# Side-chain substitutions in a minibinder against a Marfavirus protease inhibitor

The target is a protease inhibitor from Marfavirus.

Target sequence: MSVTGKTFKLTDEKFKEYLGRYSTIAEVFVECNPTNLPFKVLACDEGGNILAIEIPGGKVLRADEDELSEYWCIFLDTAYNRDMPGFHLVEADPVVAPSEEETGYYVLTVNKDSKAILGPLTSKDAYEFAERQALNAVPEVVVQVLKIEATASVEVKFK

Starting binder sequence: SYKERKRKIWKLIHQNEEVLKKPTEEQIEKGKKAFIENNPDVIEELEEIYEEMKEEGYSEEEIEKELKKNFVKSYQFWIMVEMLIDALEAKQ

The two are predicted to dock like this:
């Protein structure tokens, strides 16, 4: 029984541990997936250990490659077995990606005395930027993704 | 008990992500030795599975795949135990 093709997410408790970035896997996972979105399993070994995953947005993490070159797997199969010590992956619904071609999204960053706005961006770019800003920001900073849904205008006529 | 000890080891494994790194050849050899020591009847069990599948008409390739599947987890577990020991000793 293989979980290849299924979608999982970290439990909230485990993701909070990952936010401490205490290991290479935790650091890489948080950098690519700072809001703990569900991810897809791309490959497993014969024992069911997870070797590759796809983060929403298309980033692929693989054991034995790139940032994870020293690792033989990303998650042990016991991670998704509810009855085992170390359970921390729950099956979840896939994330429906917003349209990559549609723009009109903006990122508003508010610090005590300043505001900055970036855009227009695609939904993907706006959410990715906002997530990076939130991870690198001091706690007082607020980061929001905005979409312009309508524009109102008033025309004044002079005689 | 053996079952309780194994569950405690699994708990430690999940607390030490060093076990997700590639094992050294020494760790692999120690893990294989530990597997055999904890499963002394494994050869006989493999032979029984082999003979049963052969009588049922499975190919040699199908039989080998099934035998590997039955033992993959035990090999991995004992190798991870050796990695855990090394990781805990390194923290001294």
């Amino acid at each position: 029984m293989s979980v290849t093709g299924k979608t999982f997410k970290l439990t909230d408790e485990k993701f909070k541990e990952y936010l401490g970035r205490y290991s290479t896997i935790a650091e890489v996972f948080v950098e690519c997936n700072p809001t703990n979105l569900p991810f897809k399993v791309l490959a497993c070994d014969e024992g069911g250990n997870i070797l590759a995953i796809e983060i929403p947005g298309g980033k692929v993490l693989r054991a034995d490659e790139d940032e994870l070159s020293e690792y033989w797997c990303i998650f042990l199969d016991t991670a998704y077995n509810r009855d085992m010590p170390g359970f921390h992956l729950v099956e979840a619904d896939p994330v429906v990606a917003p349209s990559e071609e549609e723009t009109g999204y903006y990122v508003l960053t508010v610090n005590k005395d300043s505001k900055a706005i970036l855009g227009p961006l695609t939904s993907k770019d706006a959410y990715e930027f906002a997530e990076r800003q939130a991870l690198n920001a001091v706690p007082e900073v607020v980061v929001q993704v905005l979409k312009i849904e309508a524009t109102a205008s008033v025309e004044v006529k002079f005689k | 008990s053996y079952k309780e000890r194994k569950r405690k080891i699994w708990k430690l494994i999940h607390q030490n992500e060093e076990v997700l790194k590639k094992p050294t050849e020494e760790q692999i050899e120690k893990g294989k030795k530990a597997f055999i020591e904890n499963n002394p009847d494994v050869i006989e069990e493999l032979e029984e599975i082999y003979e049963e599948m052969k009588e049922e008409g499975y190919s040699e390739e199908e039989i080998e795949k099934e035998l590997k599947k039955n033992f993959v987890k035990s090999y991995q577990f004992w190798i991870m135990v050796e990695m855990l020991i090394d990781a805990l000793e390194a923290k001294q």

All structures and binding outcomes described here come from computer prediction, and none has been measured by experiment.

1. The mutant R7Q/H14F/K21E/Q76M is expected to be a weaker binder than the parent sequence (the best design so far, here the starting one). In the binder's first helix, Q7 hardly reaches target P85, against which the arginine rests. F14 still lies against target L76, T78 and G86, but cannot make the histidine's hydrogen bond to T78. In the following loop, E21 stays beside target Y71. In the third helix, M76 keeps the contact with target W72 but lacks the glutamine's hydrogen bonds to D45 and N49. Binder L20 also loses touch with target I25. The missing polar contacts may matter, but no single substitution can be blamed.

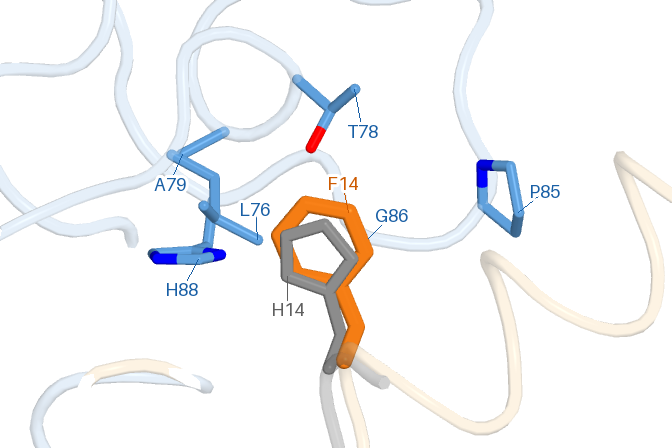
H14F is shown near target L76, T78, P85, G86 and H88, with the old side chain in gray, the new one in orange and the target's residues in blue. The close-ups each come from a single predicted structure, whose polar contacts are dashed; some don't hold up in repeat predictions, and the text doesn't count them.

2. Computed binding goes down sharply with W10Q/K21Q/K22S/K69T. The mutant cannot be placed reliably on the target, so only the parent's contacts offer clues. Binder W10 lies against target T78 and M84, K21 rests on target Y71, and K69 only grazes target E46. Binder K22, in the loop, is much more involved: it forms a salt bridge with target D64, hydrogen bonds to the backbones of S69 and E70, and lies along Y71 and W72. Serine is too short and uncharged to do the same job, which makes K22S a suspect, though this mutant does not isolate it.

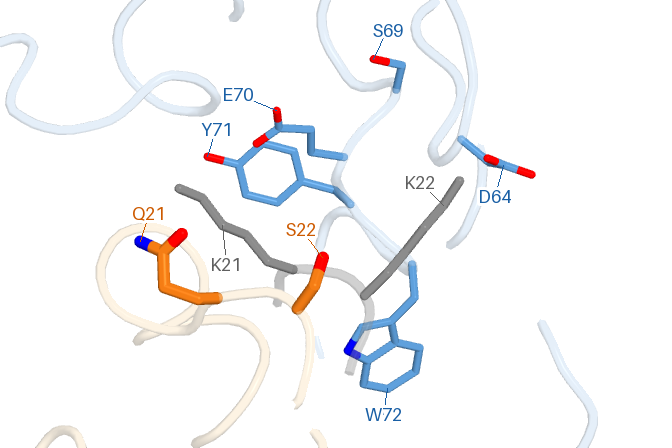
K22S and K21Q are shown near target D64, S69, E70, Y71 and W72, with the mutant laid onto the parent's pose.

3. H14E is predicted to be neutral. The binder's histidine touches target L76, T78, A79 and G86 and hydrogen bonds to T78. Glutamate keeps only G86 of these and forms a salt bridge with the target's K14, while coming close to the like charge of the target's E17. Binder R7 also slips off target P85. The gains and losses may cancel, or the histidine's contacts may be worth little. The parent sequence is kept.

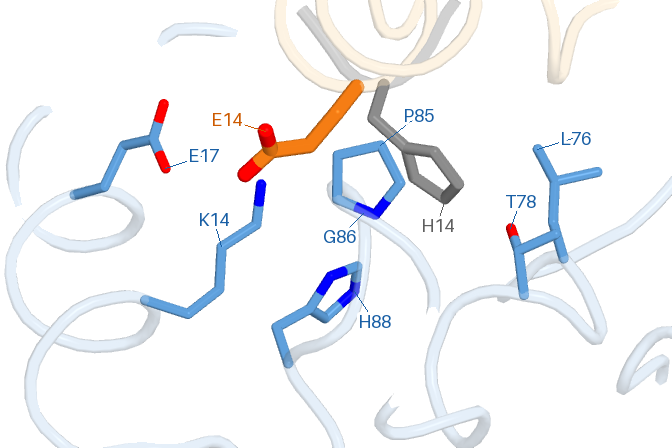
H14E is shown among target K14, E17, L76, T78, P85, G86 and H88.

4. E17G leaves computed binding about where it was. The binder's glutamate, in the loop after the first helix, touches and hydrogen bonds to target S23, whereas glycine merely brushes target Y71. Elsewhere, binder H14 leaves target L76 for new contacts with target K14, G86 and H88, and binder Q76 loses its hydrogen bonds to target D45 and N49. Neither the S23 bond nor those of Q76 appear indispensable, although the new contacts may compensate. The substitution is not adopted.

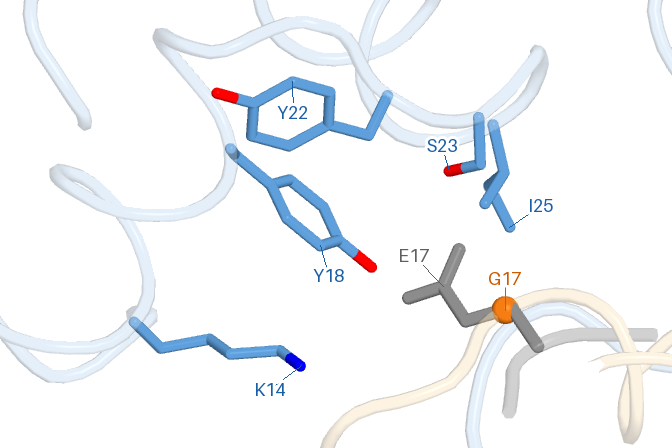
E17G is shown near target K14, Y18, Y22, S23 and I25.

5. K22L is predicted to be strongly deleterious, and the mutant has no dependable placement on the target. Leucine could imitate the hydrocarbon stem of the lysine, which lies along target Y71 and W72. It has no charged tip, however, to pair with target D64 or to donate a hydrogen bond to the backbone of S69. The site appears to need a long, positively charged side chain. Since this substitution is so damaging alone, loss of the same lysine could be enough to explain mutant 2.

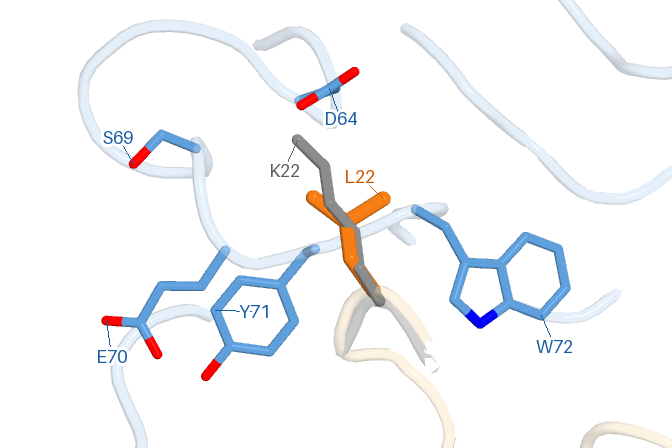
K22L is shown near target D64, S69, E70, Y71 and W72.

6. L20V is expected to hurt binding. Binder L20 sits in the loop, with its backbone hydrogen bonded to that of target W72 and its side chain against target I25, Y71 and L76. Valine preserves the backbone pairing, stays against Y71 and L76, and picks up C73, but it no longer reaches I25. The shorter side chain probably leaves this hydrophobic pocket partly empty. The parent sequence keeps its leucine.

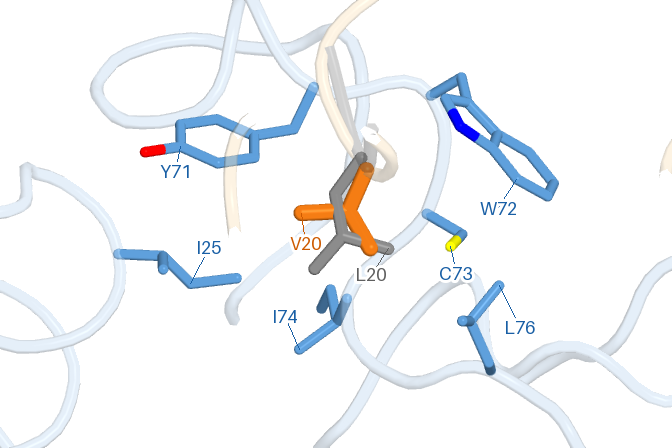
L20V is shown among target I25, Y71, W72, C73, I74 and L76.

7. L20F is predicted to boost binding. Phenylalanine holds the backbone pairing with target W72 and touches I25, Y71, C73 and L76 together, covering what leucine and valine each reach only in part. In the third helix, binder V72 now meets target E46 and binder K73 meets G47, while binder H14 draws away from target T78 somewhat. The order of valine, leucine and phenylalanine suggests that fuller occupation of the pocket is what counts. This mutant becomes the parent sequence.

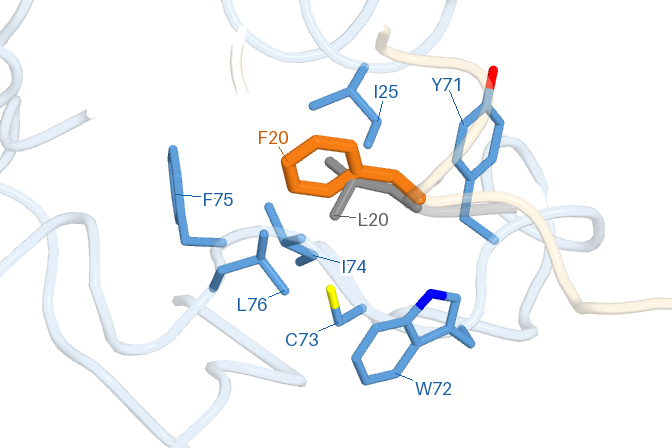
L20F is shown among target I25, Y71, W72, C73, I74, F75 and L76.

8. With K65E, predicted binding is essentially unchanged. Position 65 lies in the binder's third helix, and neither lysine nor glutamate makes a lasting contact with the target. Even a charge reversal seems to matter little when the side chain has no partner. The parent sequence stays as it is.

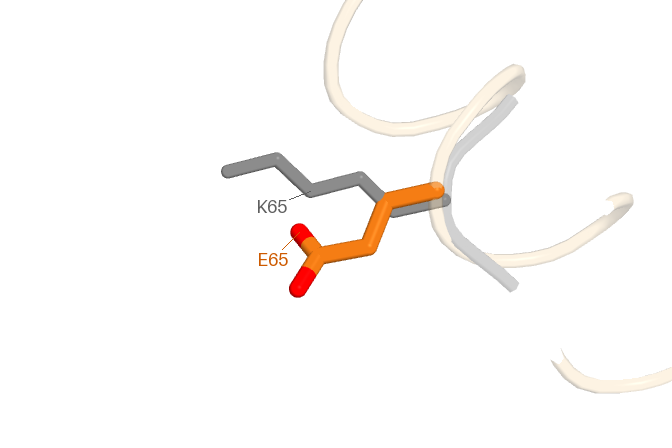
K65E is shown with no target residue close enough to be drawn.

9. K73Q is predicted to diminish binding. Binder K73, also in the third helix, rests against target G47 and forms a salt bridge with target D77. Glutamine remains against G47 and hydrogen bonds both to its backbone and to D77. The site is thus still occupied by a polar group, but neutral hydrogen bonds apparently do not replace the attraction between opposite charges. The lysine is retained.

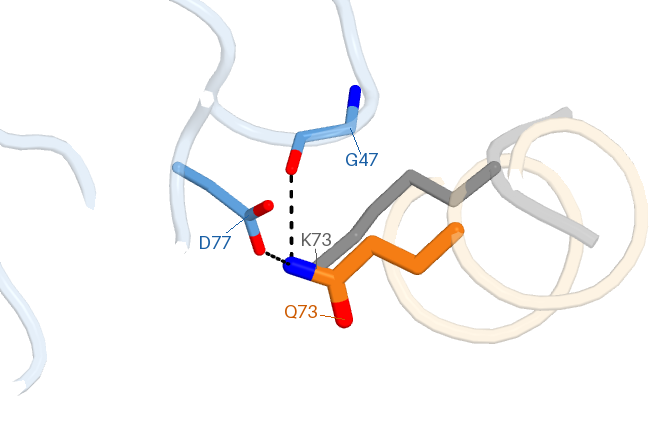
K73Q is shown beside target G47 and D77, with the parent binder laid onto the mutant's pose.

10. R7V/K11M/K22N/K69V is expected to be a much weaker binder. V7 still touches target P85 but loses the arginine's hydrogen bond to the backbone of D83. M11 settles more closely on P85 than the lysine does, and V69, like K69, is only marginally in contact. N22 keeps hydrogen bonding to the backbone of target E70 but gives up the salt bridge with D64, the bond to S69 and the contact with W72. Given the result for K22L, this is the likeliest cause, although the other substitutions may contribute.

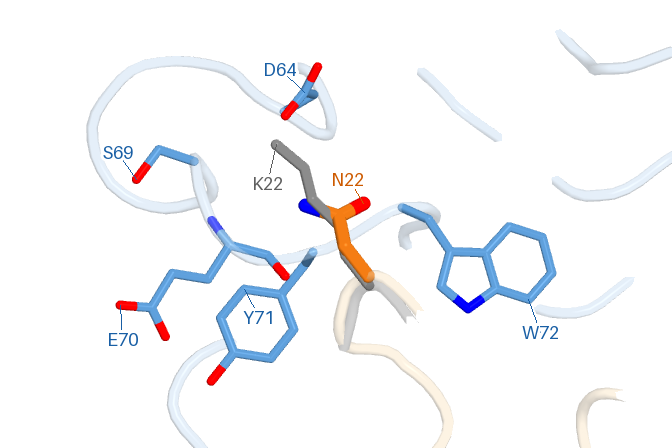
K22N is shown near target D64, S69, E70, Y71 and W72.

11. Computed binding goes up with H14V. In the parent, the histidine touches target L76, A79 and G86 and hydrogen bonds to T78. Valine touches only G86, while binder K11 moves closer to target P85. These contacts do not readily explain the gain. A compact side chain may let the first helix sit more comfortably against the target's loop at P85 and G86, which would be consistent with the lack of benefit from the longer glutamate. H14V joins L20F in the parent sequence.

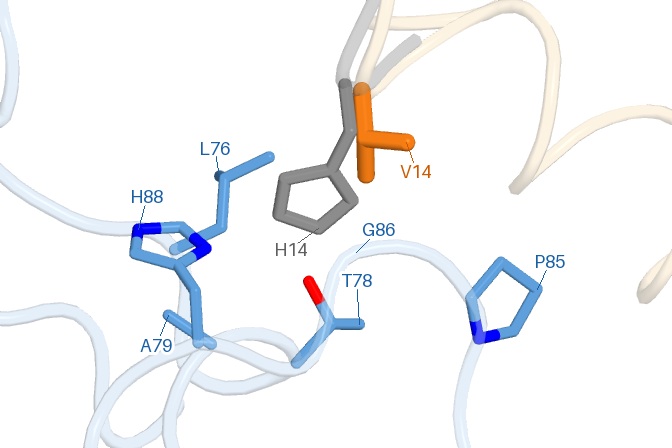
H14V is shown near target L76, T78, A79, P85, G86 and H88.

12. V19A is predicted to be deleterious. Binder residue 19 hydrogen bonds to target W72 through its backbone, and alanine does so just as valine does. The only other change is a new hydrogen bond from binder E17 to the backbone of target T24, so the contacts do not account for the decline. Valine favors an extended backbone and may help hold the loop in shape for pairing with the target. It stays in the parent sequence.

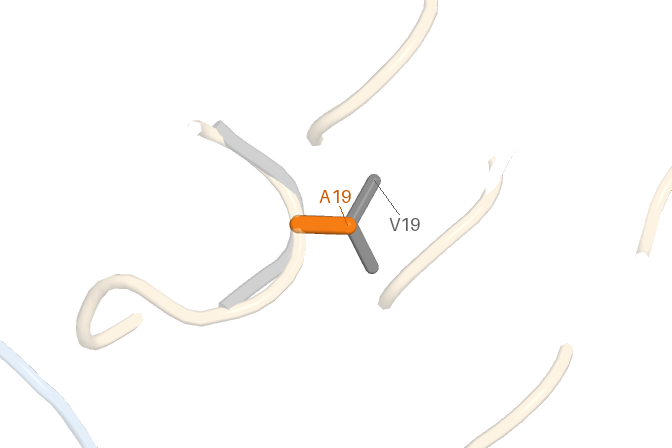
V19A is shown with no target side chain or other residue part drawn, as none lies close enough.

13. W10M/K11E/N39L/K65E is expected to help binding. The binder's tryptophan lies against target T78, M84 and P85, whereas M10 only skims L76, T78 and P85. E11 rests on P85 as the lysine does. Position 39, in the second helix, has no lasting target contact before or after, and E65 loses the lysine's faint contact with target M1. The contacts offer no clear reason for the gain, and no substitution can take the credit, though K65E was neutral alone in an earlier parent. The bulky tryptophan is evidently not required. All four substitutions pass into the parent sequence.

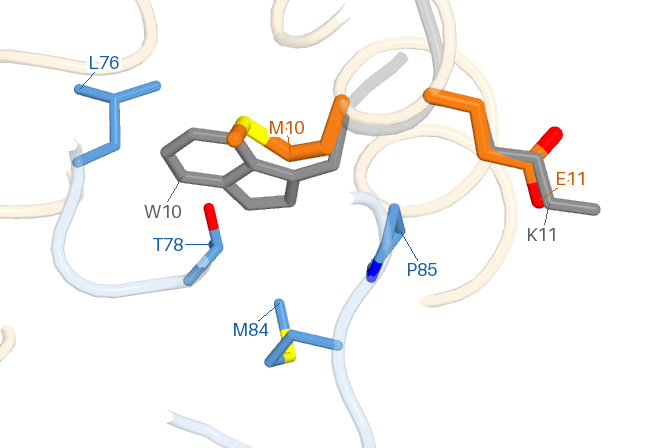
W10M and K11E are shown near target L76, T78, M84 and P85.

14. V14T makes little difference to computed binding. Threonine has nearly the shape of valine, with a hydroxyl in place of one methyl group. It stays against target G86 but loses P85, which valine touches in this parent, and binder E17 loses a contact with target Y71. The result suggests that compact size matters more than strict hydrophobicity at position 14. Valine is kept.

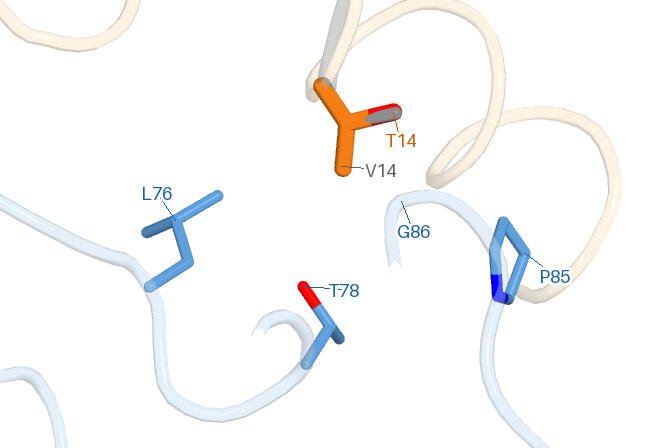
V14T is shown near target L76, T78, P85 and G86.

15. E11W is predicted to be neutral. Like the binder's glutamate, the tryptophan rests on target P85 and finds no further partner. Aromatic rings often stack well on proline, but here the larger ring brings no evident advantage, and the parent sequence is unchanged.

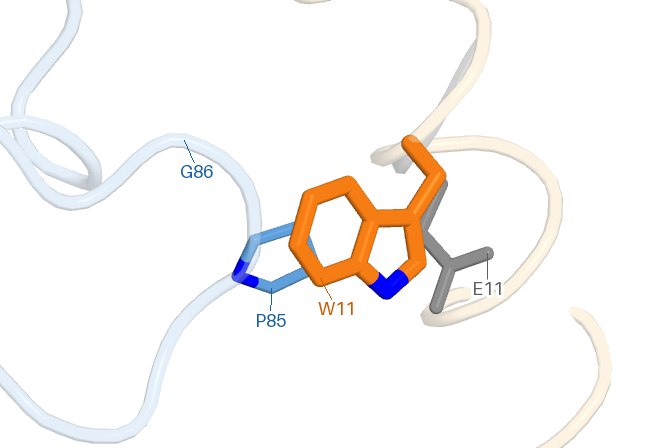
E11W is shown beside target P85 and G86.

16. E11Y is expected neither to help nor to hurt. Tyrosine also lies against target P85 alone. With an acidic residue and two aromatic ones performing alike, binder position 11 probably sits at the rim of the interface, where side-chain chemistry matters little. Glutamate remains.

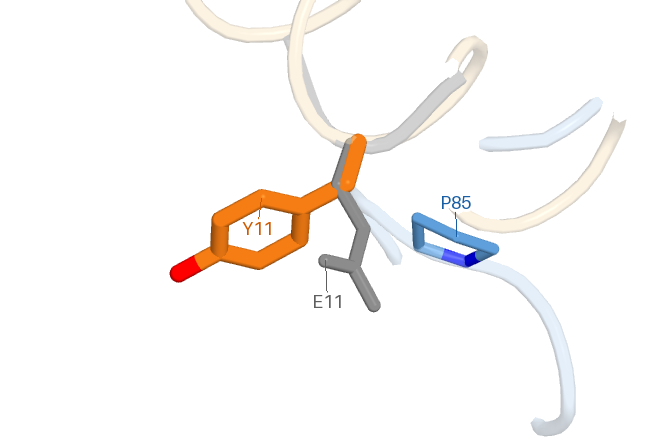
E11Y is shown beside target P85.

The best design overall is mutant 13, which carries W10M/K11E/H14V/L20F/N39L/K65E relative to the start. It is expected to be a much stronger binder than the starting design, and its interface is predicted with confidence.

Final binder sequence: SYKERKRKIMELIVQNEEVFKKPTEEQIEKGKKAFIENLPDVIEELEEIYEEMKEEGYSEEEIEEELKKNFVKSYQFWIMVEMLIDALEAKQ

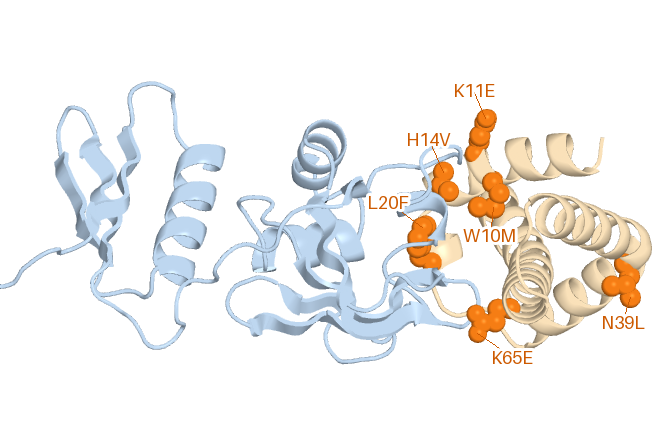
The whole final complex is shown with the target in pale blue, the binder in pale orange and the side chains that differ from the start as orange spheres.

Against this target, the predictions favor an interface built on the binder's loop at residues 19 to 22, whose backbone hydrogen bonds to target E70 and W72. Position 20 does best with a large hydrophobic side chain, phenylalanine among those tried, filling the pocket of target I25, Y71, C73 and L76. Position 22 calls for lysine to reach target D64 and the backbone of S69, and position 19 prefers valine to alanine. In the third helix, a positive charge at binder position 73 is favored opposite target D77. In the first helix, a compact valine or threonine at position 14 suits target G86.

Binder positions 11, 17 and 65 appear tolerant, and position 10 does not need tryptophan. Binder R7 and Q76 make hydrogen bonds in the final model, but their value is not tested alone. The changes to avoid are shrinking residue 19 or 20, neutralizing K73 and, above all, replacing K22, since every mutant without that lysine is predicted to bind far more weakly.